The target was 8-oxo-dGTP pyrophosphatase MutT, a NUDIX family protein from Devosiaceae.

Target sequence: MIEKVCALPYRETSSALEVLSFLHPLAGRQFVKGTLETYEQPAIGAERELREESGLSIAASPILLGRDVIGFPPVPWHFYAFETTDLPDVSNHWTEDGGGLLFSFFWHPLDRDLNGEWHPIFHQAYRTIRASLPLIVRSDDRA

Starting nanobody (VHH), numbered sequentially along the chain: QVQLQESGGGLVQPGGSLRLSCAASGTVTLDFGAGWYRQAPGKERELVASINFFGKTNYAESVEGRFTISRDNVKNTLYLQMNSLKPEDTAMYYCRDFDTDSWGQGTQVTVSS

Computed backbone of the complex, before any changes:
Amino acid sequence: MIEKVCALPYRETSSALEVLSFLHPLAGRQFVKGTLETYEQPAIGAERELREESGLSIAASPILLGRDVIGFPPVPWHFYAFETTDLPDVSNHWTEDGGGLLFSFFWHPLDRDLNGEWHPIFHQAYRTIRASLPLIVRSDDRA
Amino acid sequence: QVQLQESGGGLVQPGGSLRLSCAASGTVTLDFGAGWYRQAPGKERELVASINFFGKTNYAESVEGRFTISRDNVKNTLYLQMNSLKPEDTAMYYCRDFDTDSWGQGTQVTVSS
Repeated sequence: MIEKVCALPYRETSSALEVLSFLHPLAGRQFVKGTLETYEQPAIGAERELREESGLSIAASPILLGRDVIGFPPVPWHFYAFETTDLPDVSNHWTEDGGGLLFSFFWHPLDRDLNGEWHPIFHQAYRTIRASLPLIVRSDDRA
Repeated sequence: QVQLQESGGGLVQPGGSLRLSCAASGTVTLDFGAGWYRQAPGKERELVASINFFGKTNYAESVEGRFTISRDNVKNTLYLQMNSLKPEDTAMYYCRDFDTDSWGQGTQVTVSS
């Protein structure tokens, strides 16, 4: 059974809660996602995919946002958030996978919809992200 | 289990043509984005051609104008039409799905007189 993980570095700006996204030069705009490996724990898989796709190793523990069934045919996705500070507004990452690709990273504000440059599976994923991520941030406001 | 199966390789003379096919099964649909890669002996695997969800294509400079990538979403199949083949096109050709990052097992293309 194939399952996926989705790794979502996030930050709070003065105007919006934002999630890290990227432009894949061959496939369009995406959140970081990947296939969970056999016997791999989903949180570990999310950290691995984030490192592979972005080069990031984030010290904050991943937070499970939820699980949902995405795509056609439907596949289970495990969503993990990663609290970040001091990351740049834009960045690039060379991945050696497939002979090398340059991924261009940007932050997507949660108060904006996705546009037609994103595959429909990410529109489905975004509903889960948009519903769950603010709840994690709100529960942390008690400090 | 996700599977990609390439076919259509073979031995061909310089200037000849071949059409490669890649059939996807399981959860792989190829509509997300997919590409053809090749690996010659002793070299790294390199992108040859790709097609994204919107139908936009990219080609390696060495094959542009000679190769054409296409996709049939009904048959769940990716194609590479290779014309005006040269000895330097000799390689194992691999299909890759960009959603799952899955690879096929490859099909050999040999261009030799």

All structures and binding effects described here were inferred by computation, not observed in experiments.

## Variant 1

The binder's substitutions were F to Y at position 53 in CDR2 and D to K at position 101 in CDR3. F53 had packed against target H119 and P120, while D101 lay near the like charges of target E53 and D97. Compared with the starting design, predicted binding was better. Y53 kept both contacts, and K101 formed salt bridges with target E49 and E53. Relief of charge repulsion may have helped, although neither substitution was tested alone. This variant became the baseline.

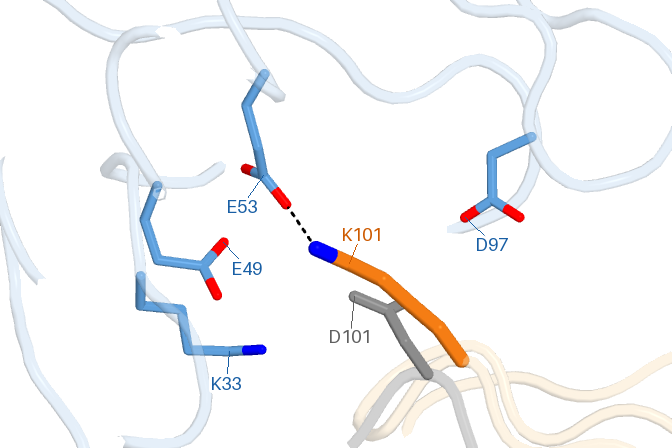
D to K at position 101, with the old side chain gray, the new one orange, and target K33, E49, E53 and D97 blue. Here and below, any dashes link polar atoms that lie close in one sampled model; the discussion ignores those that don't recur across predictions.

## Variant 2

N to T at position 52 replaced a CDR2 residue that only grazed target L26 and A27. The modelled variant performed far worse than the baseline. T52 still brushed L26, and so small a change in contacts did not explain the loss.

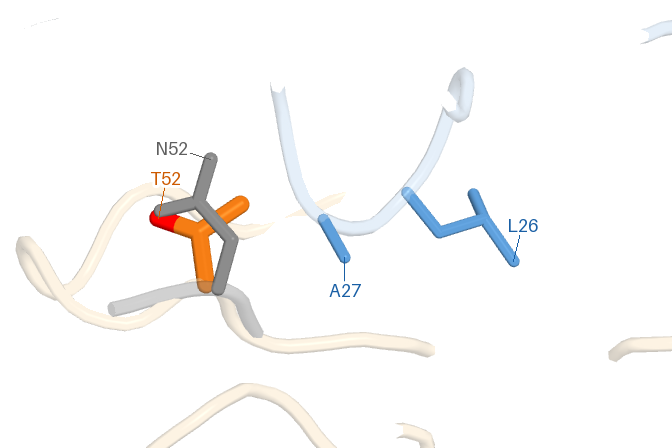
N to T at position 52, beside target L26 and A27.

## Variant 3

Y to S at position 53 removed the ring lying against target H119 and P120. This was predicted to impair binding severely. S53 scarcely reached target A27 and H119, and binder S50 lost its packing on target L26. Serine was probably too small to cover the surface beneath the ring.

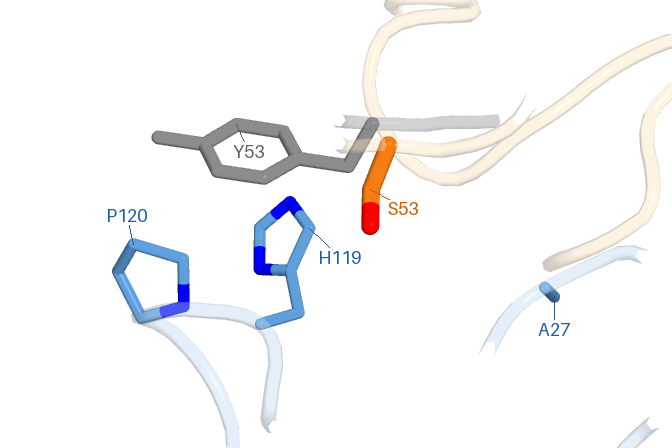
Y to S at position 53, with target A27, H119 and P120.

## Variant 4

This variant combined S to Y at position 50 in CDR2 with F to Y at position 98 in CDR3. Both old residues touched target L26. The predicted interaction was greatly weakened. Both tyrosines packed on L26, but binder T27 lost target P73, and binder F54 lost target G116 and E117. The added bulk, particularly at position 50, may have shifted the binder.

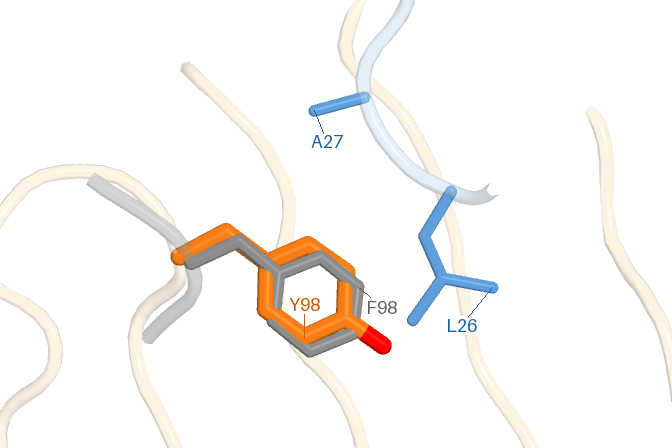
F to Y at position 98, near target L26 and A27.

## Variant 5

F to Q at position 32 in CDR1 accompanied S to V at position 50. F32 had nestled among target A27, Q30, K33, H119, I121 and F122, and S50 lay against target L26. The pair was expected to make binding much weaker. No reliable binding arrangement emerged. Polar glutamine plausibly suited this partly hydrophobic pocket poorly, but the valine could also have been responsible.

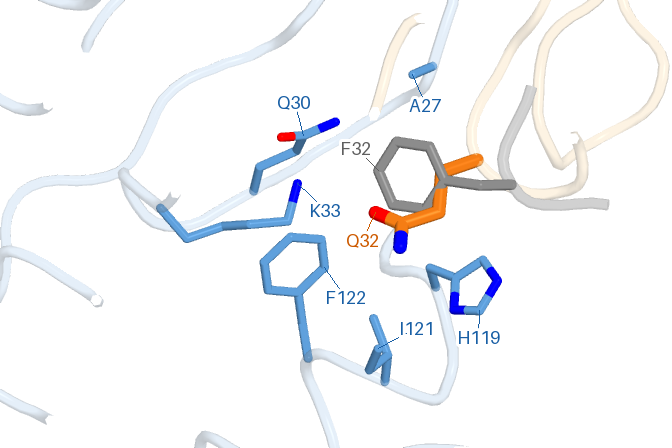
F to Q at position 32, among target A27, Q30, K33, H119, I121 and F122.

## Variant 6

CDR3 received R to Q at position 96 and D to Y at position 99. R96 had formed a salt bridge with target D97, while D99 bridged to target K4 and K33 and made a backbone hydrogen bond with K33. Judged against the baseline, the pair diminished predicted binding. Q96 found no stable partner, and binder F32 lost target K33. Y99 packed on target K4 and I121 and made a backbone hydrogen bond with K4, which apparently could not replace the charge pairs.

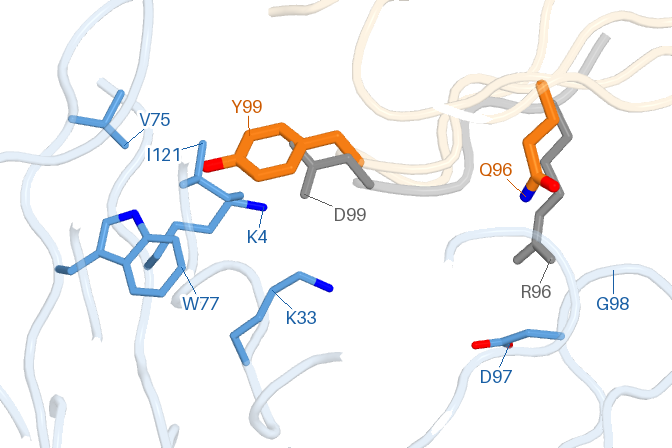
D to Y at position 99 and R to Q at position 96, with target K4, K33, D97 and I121.

## Variant 7

N to Y at position 58 in CDR2 was paired with D to W at position 99. N58 had touched target L26, and D99 held target K4 and K33. Predicted binding was judged far worse than the baseline's. Y58 made no lasting contact. W99 packed on target K4, K33, W77 and I121, while binder F32 lost K33 and I121. The large indole may have crowded F32 while leaving the lysines without their acidic partner.

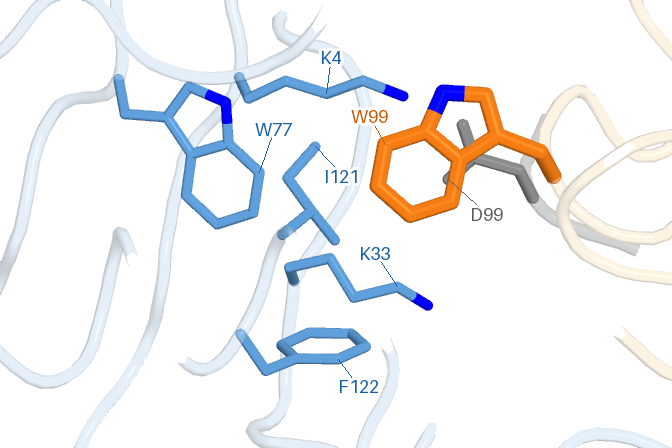
D to W at position 99, with target K4, K33, W77 and I121.

## Variant 8

F to W at position 54 changed a CDR2 residue resting on target G116 and E117. The modelled variant performed better than the baseline. W54 packed against target G28, E117 and W118 and hydrogen-bonded to the backbone of G116. The gain probably came from the indole's broader surface and its NH donor, which phenylalanine lacks. This variant became the baseline.

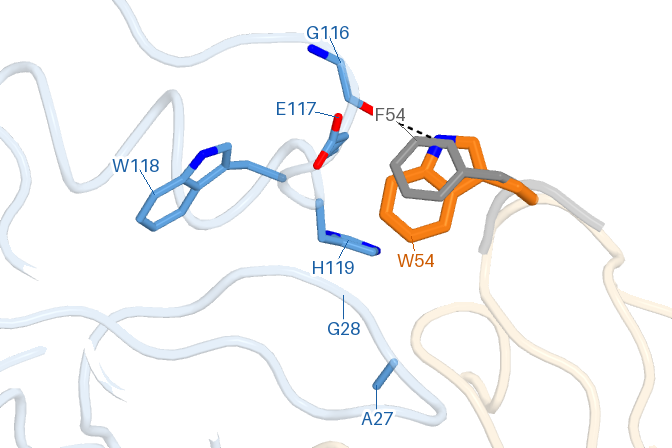
F to W at position 54, with target G28, G116, E117 and W118.

## Variant 9

The substitutions were F to K at position 32 and Y to L at position 53. F32 had occupied the pocket between target A27 and F122, and Y53 covered target H119 and P120. Together they were predicted to impair binding severely. The binder could not be placed with confidence. A positive charge near target K33 was a plausible cause, as was the loss of the ring at position 53.

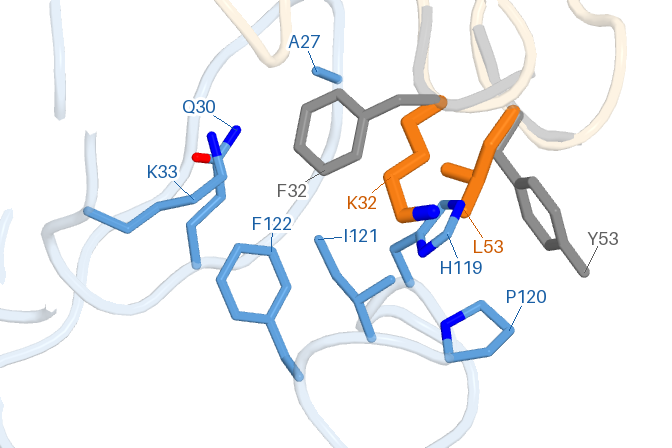
F to K at position 32 and Y to L at position 53, laid onto the earlier design's pose near target K33, H119, P120 and F122.

## Variant 10

F to Y at position 32 came with S to T at position 50. F32 sat in its pocket, and S50 only skimmed target L26 in this baseline. The computed interaction was greatly weakened. Y32 kept target A27, H119, I121 and F122 and hydrogen-bonded to Q30, but no longer packed on K33. T50 packed on L26. These reasonable-looking contacts offered no clear explanation.

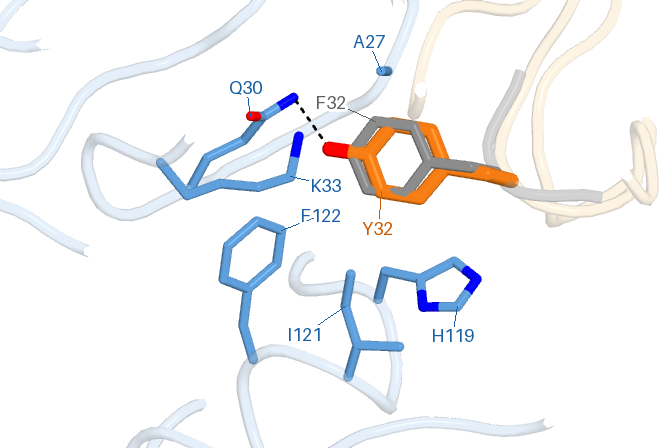
F to Y at position 32, with target A27, Q30, K33, H119, I121 and F122.

## Variant 11

CDR2 received N to W at position 52 and Y to P at position 53. N52 had brushed target L26 and A27, and Y53 lay on target H119 and P120. The pair was expected to make binding much weaker. W52 packed on target H24, L26, A27 and L101, and P53 on A27 and H119. However, binder F32 lost A27, and binder W54 and D99 lost their hydrogen bonds to target G116 and K33. A bulky residue beside a rigid proline may have distorted the loop.

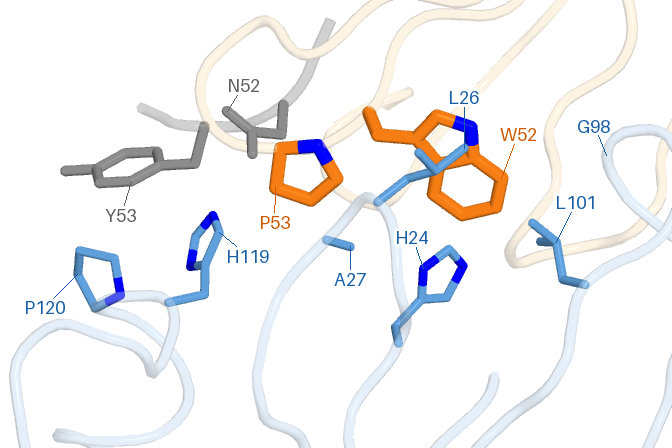
N to W at position 52 and Y to P at position 53, with target H24, L26, A27, L101 and H119.

## Variant 12

Y to S at position 53 was combined with D to S at position 99. The old residues had engaged target H119 and P120, and target K4 and K33, respectively. Against the baseline, the pair sharply diminished predicted binding.

S53 hydrogen-bonded to the backbone of target A27 and packed on H119, while S99 hardly touched K33. Binder N52 and K101 gained packing on target A27 and D97, respectively, but binder F32 lost A27 and binder W54 lost its hydrogen bond and target W118. The new contacts apparently could not make up for a ring and the salt bridges.

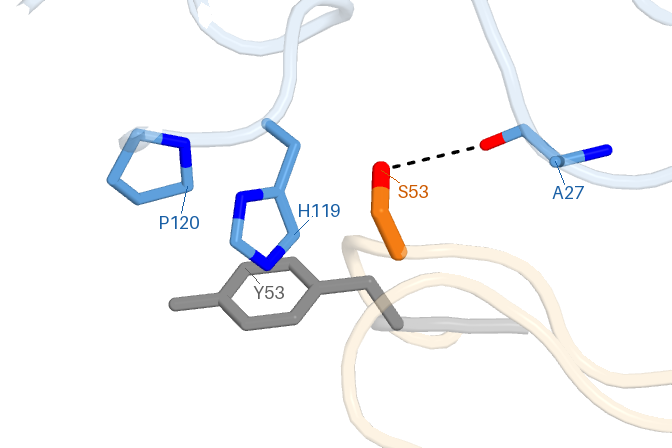
Y to S at position 53, beside target A27, H119 and P120.

## Variant 13

T to K at position 29 in CDR1 accompanied K to H at position 101. T29 had grazed target F72 and P73, while K101 bridged to target E49 and E53 and hydrogen-bonded to the backbone of K33. Predicted binding was judged about equivalent to the baseline's. K29 packed on P73, H101 only brushed target E53 and D97, and binder F32 lost target Q30. Either K29 compensated, or avoiding an acid at position 101 mattered more than forming salt bridges. The baseline was retained.

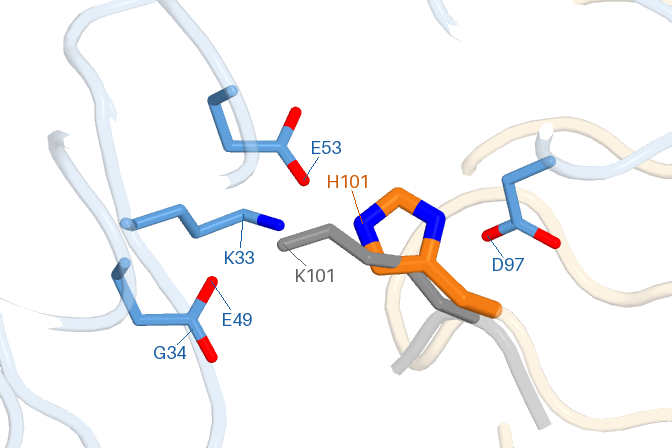
K to H at position 101, with target K33, E49, E53 and D97.

## Variant 14

This variant carried F to L at position 32 and F to Y at position 98. F32 had filled its pocket, and F98 touched target L26. The modelled variant performed better than the baseline. L32 packed only on target A27 and H119, and binder T27 lost target P73, but Y98 spread across target H24, L26 and A27.

Leucine may have kept enough hydrophobic contact while letting the tyrosine settle. Since Y98 had also appeared in variant 4, its value seemed to depend on the accompanying substitution. Both changes entered the baseline.

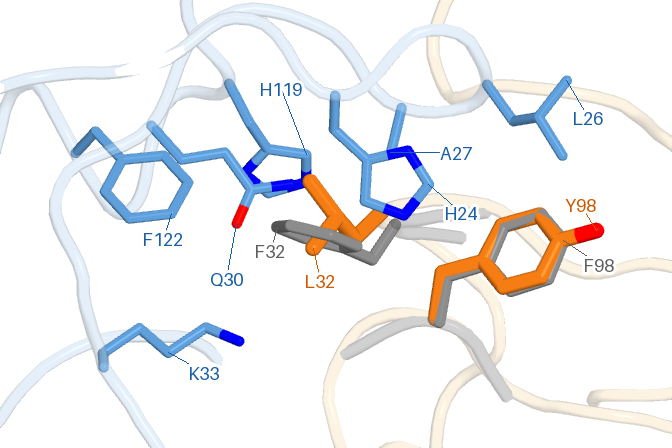
F to L at position 32 and F to Y at position 98, with target H24, L26, A27 and H119.

## Variant 15

CDR3 received R to A at position 96 and Y to N at position 98. R96 had packed against and formed a salt bridge with target D97, and Y98 covered target H24, L26 and A27. The pair was predicted to impair binding severely. No dependable complex was obtained, probably because a charge pair and an aromatic surface were removed together.

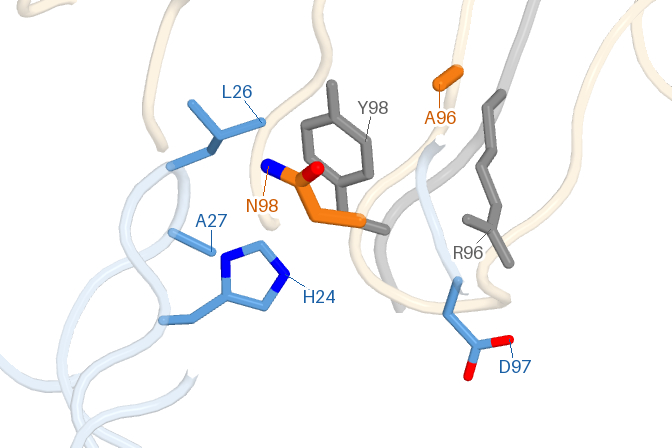
Y to N at position 98 and R to A at position 96, with target H24, L26, A27 and D97.

## Variant 16

L to T at position 32 was paired with W to Y at position 54. L32 had touched target A27 and H119, while W54 contacted target G28, E117, W118 and H119 and the backbone of G116. The predicted interaction was greatly weakened. T32 packed on and hydrogen-bonded to H119, and Y54 kept only E117. Binder N52 and Y53 gained target A27 and W118, respectively, but this probably did not offset the reduced packing at both substituted sites.

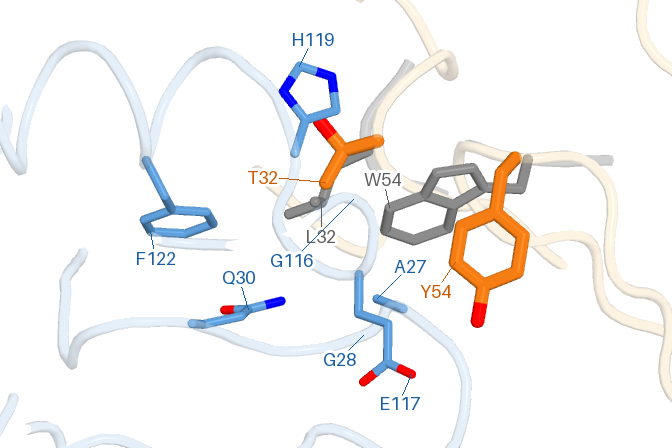
W to Y at position 54 and L to T at position 32, with target A27, G28, G116, E117 and H119.

## Variant 17

The substitutions were T to M at position 29 and Y to L at position 98. T29 lightly touched target F72 and P73, and Y98 spanned target H24, L26 and A27. These were expected to make binding weaker. M29 had no consistent contact, and L98 reached only L26, suggesting that leucine covered this patch less well than a ring.

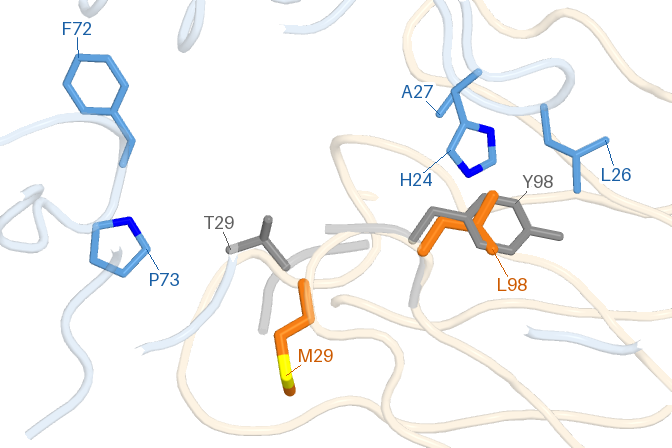
Y to L at position 98 and T to M at position 29, with target H24, L26, A27, F72 and P73.

## Variant 18

CDR1 received D to S at position 31 and L to T at position 32. D31 had hydrogen-bonded to target H119, and L32 packed on target A27 and H119. Against the baseline, the pair sharply diminished predicted binding. S31 barely reached H119, and T32 kept H119 but lost A27. Losing the hydrogen bond, the hydrophobic contact or both could have been responsible.

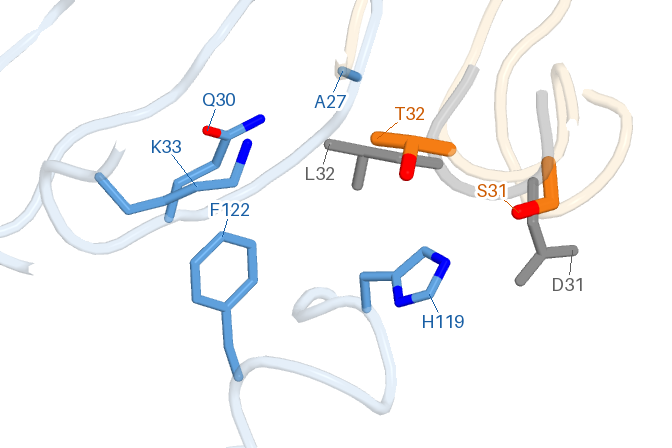
L to T at position 32 and D to S at position 31, with target A27 and H119.

## The final design

Variant 14 was the best overall, with a confidently modelled interface and far better predicted binding than the starting design. It carried L32, Y53, W54, Y98 and K101.

Final sequence: QVQLQESGGGLVQPGGSLRLSCAASGTVTLDLGAGWYRQAPGKERELVASINYWGKTNYAESVEGRFTISRDNVKNTLYLQMNSLKPEDTAMYYCRDYDTKSWGQGTQVTVSS

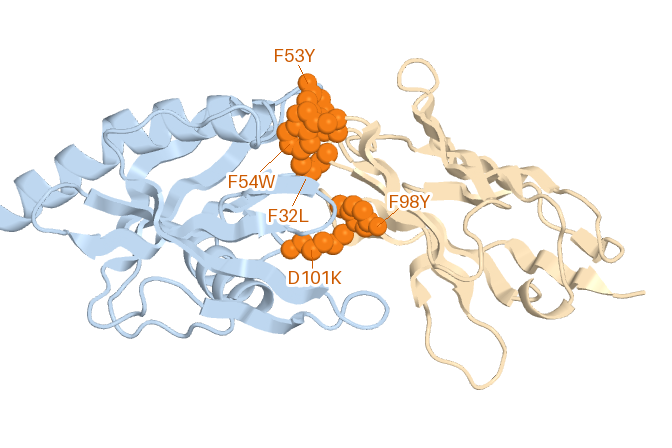
The final complex, with the target pale blue, the binder pale orange and side chains that differ from the start as orange spheres.

The predictions favored aromatic coverage of two target patches. Around target G116 to P120, this meant a ring at binder position 53 and tryptophan at 54, with binder D31 hydrogen-bonding to H119. Across target H24, L26 and A27, it meant tyrosine at binder position 98, together with a hydrophobic leucine at 32 between A27 and H119.

The favored designs also matched the target's charges, placing binder R96 against target D97, binder D99 against target K4 and K33, and a non-acidic residue at binder position 101 near target E49 and E53.

The predictions argued against serine at binder position 53 and threonine at 52. Polar or charged residues at 32, larger residues at 50, non-aromatic residues at 98 and loss of the charges at 96 or 99 also fared poorly, although each was tested only alongside another substitution. New contacts tended not to pay when they displaced established ones.